User: My target is the regulatory protein ArsR from Fluviicola: MGAIKFANYPQTQIRKSDVARAVSVPARITILKEIIAEGRTNGLYLTEVLRLSQPTIHHHLMVLKSSGLIKGDYFEESYFWYLNSECENELNAISWFLED

The starting nanobody is: QVQLQESGGGLVQAGGSLRLSCAASGNSLSIGYMGWYRQAPGKEREFVAAITVRGRTKYADSVKGRFTISRDNAKNTVYLQMNSLKPEDTAVYYCASNLGLYWGQGTQVTVSS

Computed backbone of the complex, before any changes:
Amino acid sequence: MGAIKFANYPQTQIRKSDVARAVSVPARITILKEIIAEGRTNGLYLTEVLRLSQPTIHHHLMVLKSSGLIKGDYFEESYFWYLNSECENELNAISWFLED
Amino acid sequence: QVQLQESGGGLVQAGGSLRLSCAASGNSLSIGYMGWYRQAPGKEREFVAAITVRGRTKYADSVKGRFTISRDNAKNTVYLQMNSLKPEDTAVYYCASNLGLYWGQGTQVTVSS
Repeated sequence: MGAIKFANYPQTQIRKSDVARAVSVPARITILKEIIAEGRTNGLYLTEVLRLSQPTIHHHLMVLKSSGLIKGDYFEESYFWYLNSECENELNAISWFLED
Repeated sequence: QVQLQESGGGLVQAGGSLRLSCAASGNSLSIGYMGWYRQAPGKEREFVAAITVRGRTKYADSVKGRFTISRDNAKNTVYLQMNSLKPEDTAVYYCASNLGLYWGQGTQVTVSS
């Protein structure tokens, strides 16, 4: 479904749009702030802290992952989410949203 | 945006101690998950220690029991206490934020035998 949506825009504009979408709701800003503070997070903890359903938390994590801001992987049989080490420019660009 | 400034490096005899400091300034991203990395000549940069905002720590096996990381959140400063130094600890030590998104310029630690 997305091929026509991308046809006429430079990849840099698409990337910027994806990053902007990532910070367009408070829940995703909160998730990013938790990862920044602690290095990593997991879905179960986020469900508890944000008081959102597991499917809703999963959706937010997928939006953040597809924006390139976070990655997920297993560590010792538990799944964790952490910042993408290659997203410094993107994080700098959204820093206002992450400041208190 | 984020600036990290290391200090405390220098020349020390084997068996000695040094305390490195890393002061962070800029937006709130600089006060998150913090760590120390090091790079010896001809080698890749390697992880040394990290500390979260809530105080959880992690150490490389090569420094466990000899190095201690700590932080002062009010001062946005992270410290690395390095005891029982060995010539193998000789390297440029870098303070880093958020798994290497922001780096300091480095401070030289030289351990002579």

How does it sit on the target?

Advisor: All structures and outcomes here are computed predictions, not measurements. Numbering runs sequentially along each chain, without an antibody scheme.

In CDR1, S28 and L29 rest against target S95, L98 and E99, while Y33 pairs backbones with target I36. CDR2 gathers T52, R54 and R56 around target E38. In CDR3, N98, L101 and Y102 meet the target between L83 and N92. This design is our first reference.

User: Rate Y33E with V53T: helps, hurts, or neutral?

Advisor: Hurts, by prediction. In the reference, Y33 lies against target E38 and G39, and V53 touches target A37 and bonds to its backbone. The variant cannot be placed reliably, so neither mutation can be singled out.

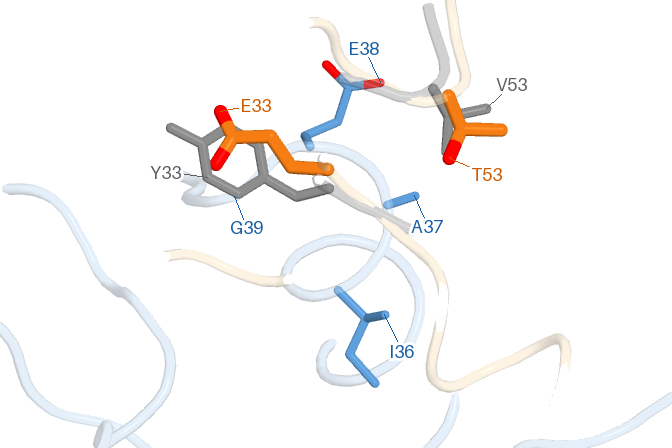
Y33E and V53T near target I36, A37, E38 and G39, with old side chains gray, new ones orange and target residues blue. Here and below, any dashes link polar atoms that lie close in one sampled model; the text counts only contacts that most of the models share.

User: Briefly, what is the expected effect of N27R with V53I?

Advisor: It is expected to diminish binding. Binder N27 has no stable contact, while V53 sits against target A37. Isoleucine might crowd that spot, but the new pose is uncertain and the arginine could equally be responsible.

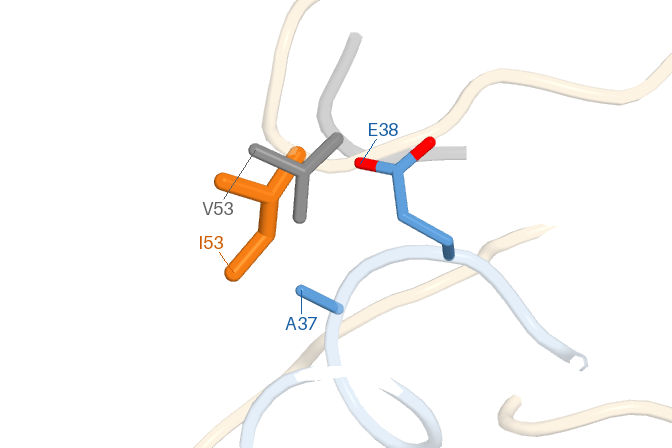
V53I beside target A37 and E38.

User: Is the binder worse than the reference after R54Y?

Advisor: Yes, it is predicted to bind far worse. Binder R54 forms salt bridges with target E34 and E38, and with tyrosine no dependable pose emerges. As this mutation comes alone, it suggests that the acidic patch needs arginine's charge or reach.

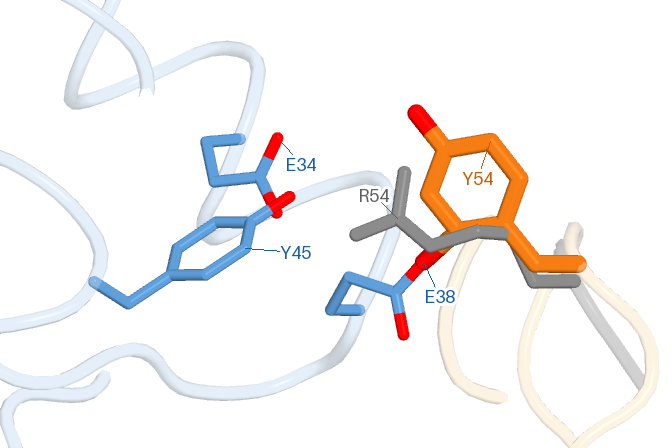
R54Y beside target E34, E38 and Y45.

User: With G32M and R54K, would the complex be more or less stable?

Advisor: Much less stable in the model, with no settled pose. Lysine keeps the charge facing target E34 and E38 but lacks arginine's broad hydrogen-bonding group. Binder G32 only grazes target I36 and A37, and methionine may not fit there. Either could matter.

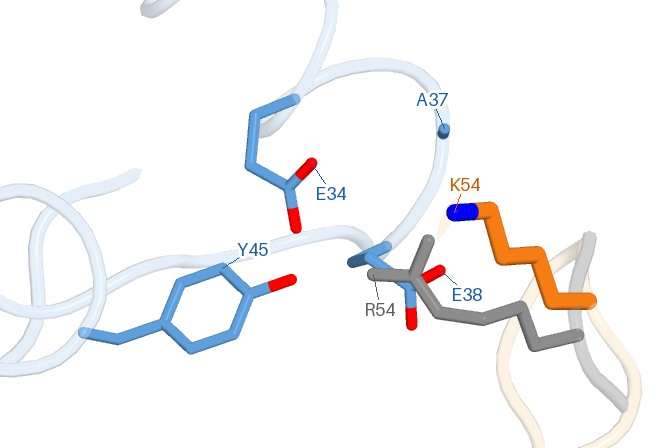
R54K among target E34, A37, E38 and Y45.

User: I need a binder at least as good as the reference. Does N27D with Y33M clear that bar?

Advisor: No, it is predicted to fall far short. Aspartate adds charge at a position without a lasting partner, and methionine replaces the ring lying on target E38 and G39. With no trustworthy pose, contacts cannot explain the drop.

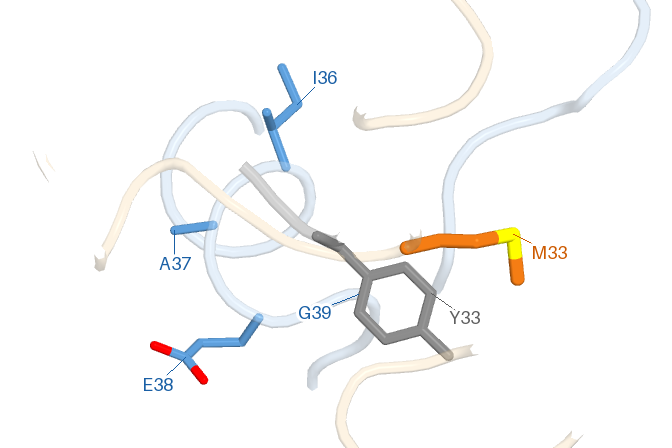
Y33M near target I36, A37, E38 and G39.

User: Does L29P with Y102I help, hurt, or do neither?

Advisor: It hurts badly in the prediction, leaving the pose unresolved. Binder L29 leans on target S95 and L98, while Y102 touches target E88 and hydrogen-bonds to N92. Proline may distort CDR1, and isoleucine's side chain cannot make that bond.

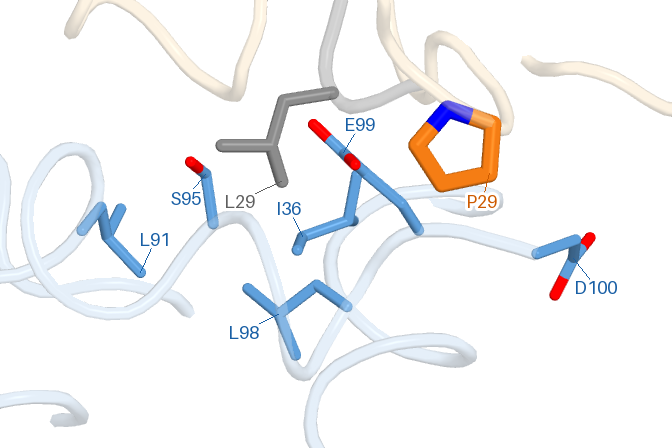
L29P overlaid on the earlier pose, near target I36, L91, S95 and L98.

User: What should R54Q with R56G do to binding?

Advisor: It is expected to diminish binding sharply. These arginines form salt bridges with target E38, and R54 also reaches target E34. The variant has no reliable placement, plausibly because it gives up that charge pairing. The starting design remains the reference.

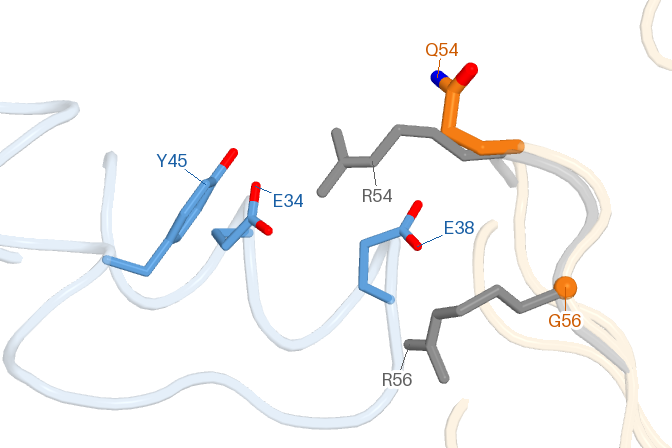
R54Q and R56G overlaid on the earlier pose, with target E34, E38 and Y45.

User: Does S28I with Y33E make a worse binder?

Advisor: No, it is predicted to bind better, and becomes the reference. Where S28 touches only target E99, I28 also reaches the hydrophobic I36 and L98 and makes a backbone hydrogen bond with E99. Binder E33 keeps tyrosine's contacts and adds backbone pairing with target A37. Nearby, binder N27 gains contact with target S95, and L29 with target N92.

Y33E also appears in the unfavorable first round, so its partner mutation seems to matter, though neither is tested alone.

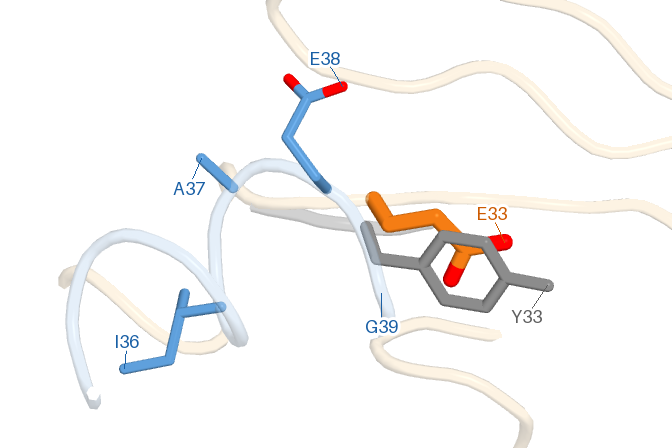
Y33E against target I36, A37, E38 and G39.

User: Would L29Y with L101P make the complex more or less stable?

Advisor: Far less stable, as modelled. Binder L29 now nestles against target I36, L91 and N92, and L101 against target S85, E88 and L91. The variant's pose is uncertain, but tyrosine may be too bulky, and proline may bend CDR3.

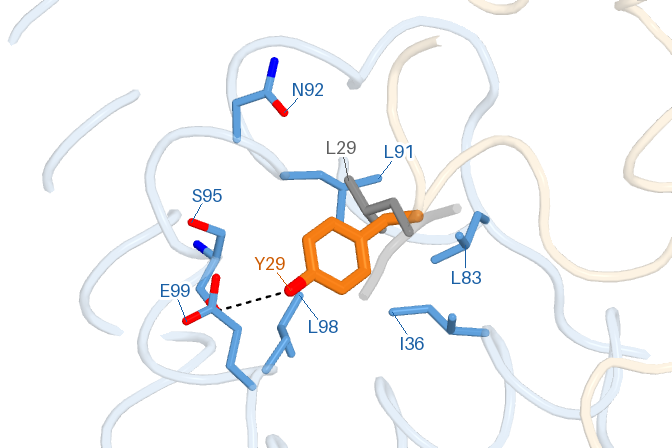
L29Y among target I36, L83, L91, N92 and S95.

User: Is T52S with K58D at least as good as the reference?

Advisor: Yes, it is predicted to surpass it, and both mutations carry forward. Binder K58 sits near the similarly charged target R40, so aspartate probably relieves repulsion, although it only brushes R40 here. Binder S52 still touches target E38 but loses threonine's hydrogen bond.

Elsewhere, binder L99 gains packing against target G39 and Y82, while E33 and R54 give up some contacts. The credit belongs to the pair.

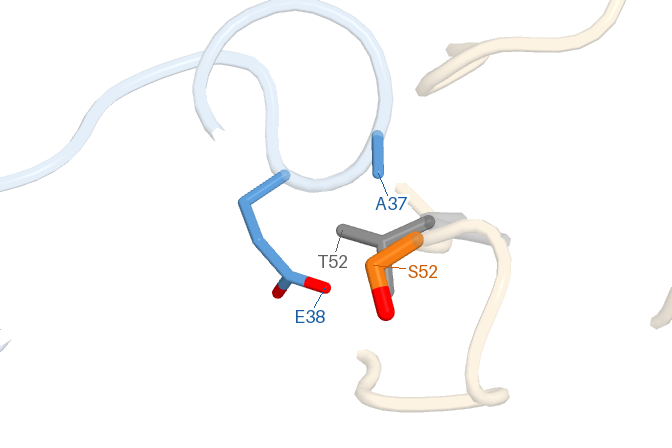
T52S beside target A37 and E38.

User: How does N98L rate: helpful, harmful, or neutral?

Advisor: Harmful, by prediction. In the current reference, N98 hydrogen-bonds to the backbone of target I36 and touches L83. Leucine touches those residues but cannot supply the bond, and binder L101 loses contact with target L91. A polar side chain seems to suit this spot better.

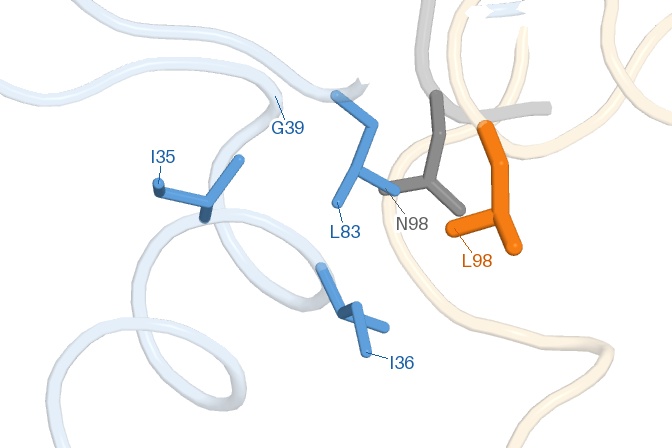
N98L near target I35, I36, G39 and L83.

User: What effect is expected from S52N with V53H?

Advisor: Weaker predicted binding. Locally things look sound: N52 adds a bond to the backbone of target E38, and H53 keeps valine's contacts with target A37. But despite some gains elsewhere, binder E33 and N98 lose their hydrogen bonds to target I36, which may be the greater cost.

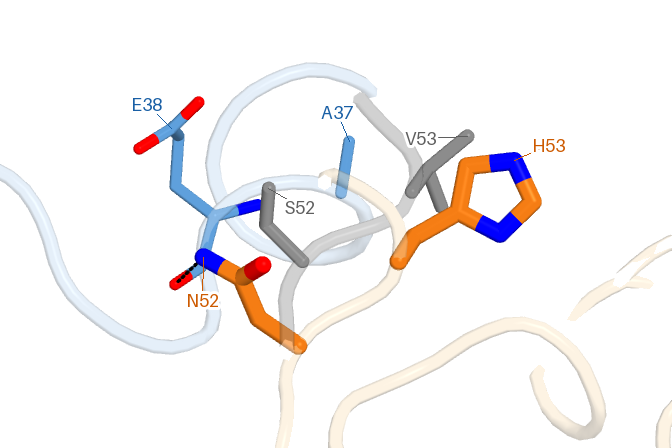
S52N and V53H beside target A37 and E38.

User: Is the binder worse after I31R?

Advisor: No, it is modelled to bind better, and becomes the reference. Binder I31 has no consistent partner, whereas arginine forms a salt bridge with target E99, the likely source of the gain. Binder E33 also recovers its backbone bond with target A37.

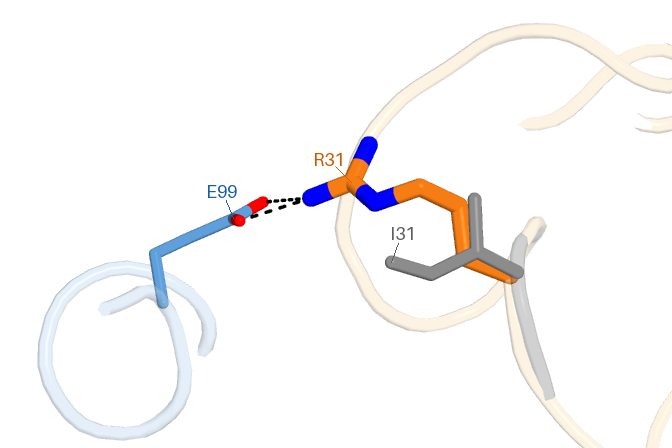
I31R with target E99.

User: With M34K and Y102S, is the complex more or less stable?

Advisor: More stable in the prediction, so both are kept. Binder Y102 rests on target E88 and bonds to N92, while the smaller serine hydrogen-bonds directly to E88. Binder position 34 has no persistent target contact before or after, so contacts cannot explain any part it plays.

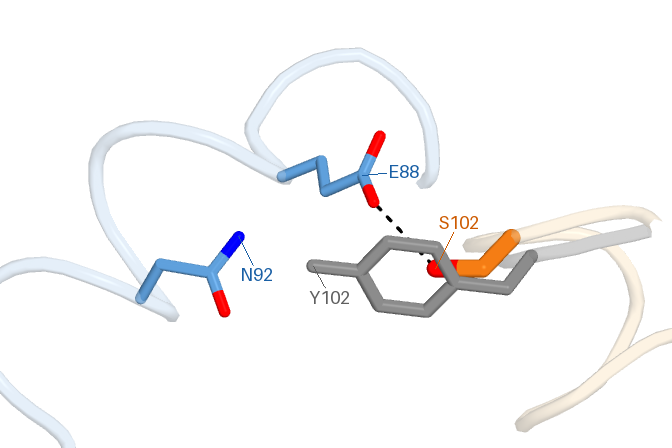
Y102S near target E88 and N92.

User: Does G32F with N98W at least match the reference?

Advisor: No, it is predicted to fall far short. Glycine's light touch gives way to F32 pressing on target I36 and L83. Binder W98 spreads over target L83, S85 and L91 but lacks asparagine's bond to I36. The pose shifts, with binder L29 leaving target I36 and I28 losing its bond to target E99. The added bulk probably displaces CDR1.

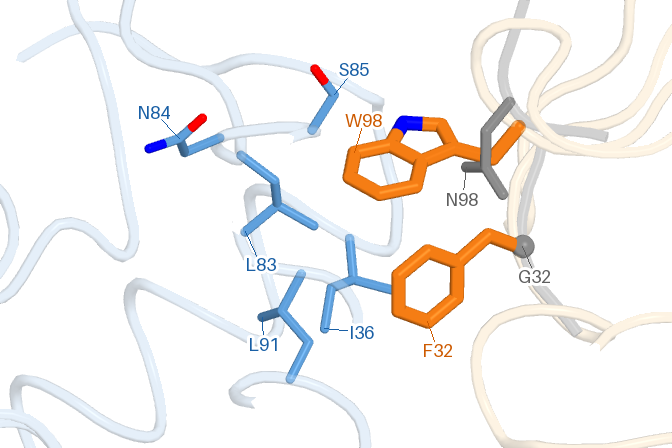
N98W and G32F near target I36, L83, S85 and L91, with the old binder overlaid on the new pose.

User: Rate R31H with S52F: helps, hurts, or neutral?

Advisor: Hurts greatly, according to the model. Histidine loses the salt bridge to target E99. Binder S52 hydrogen-bonds to target E38 in this reference, whereas phenylalanine merely lies against E38 and G39. Binder E33 also loses its backbone pairing with target I36 and A37, perhaps because the ring wedges them apart.

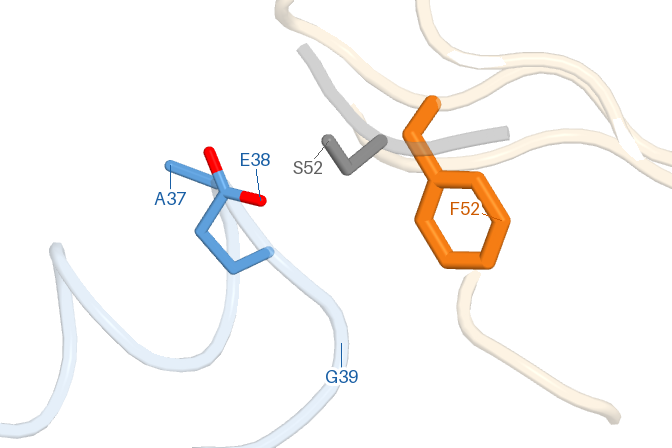
S52F beside target A37, E38 and G39.

User: Which design comes out best, and what does this target want?

Advisor: The best carries S28I, I31R, Y33E, M34K, T52S, K58D and Y102S. It is predicted to bind far better than the start, with a confidently modelled interface.

Its sequence is: QVQLQESGGGLVQAGGSLRLSCAASGNILSRGEKGWYRQAPGKEREFVAAISVRGRTDYADSVKGRFTISRDNAKNTVYLQMNSLKPEDTAVYYCASNLGLSWGQGTQVTVSS

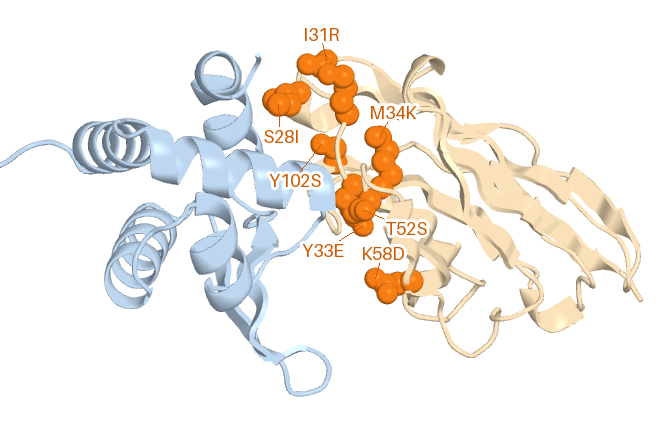
The final complex, with the target pale blue, the binder pale orange and side chains that differ from the start as orange spheres.

The predictions favor a binder that hugs the target's backbone at I36 and A37, through its own backbone at 33 and 53 and an asparagine at 98. Aliphatic side chains surround this core: binder I28 and L29 on target I36 and the L91 to L98 stretch, L99 on target Y82, and L101 on target L91.

They also favor complementary charges: binder R54 against target E34 and E38, R31 against target E99, and D58, which ends up in a salt bridge with target R40. Small polar side chains suit binder 52 and 102, facing target E38 and E88 respectively, while binder R56 bonds to the backbone of target E38.

The clearest things to avoid are replacing binder R54 and trading N98 for a hydrophobic residue. Bulk at binder 32 or 52, replacing V53, and proline at 29 or 101 also look unfavorable, though that evidence comes only from paired mutations.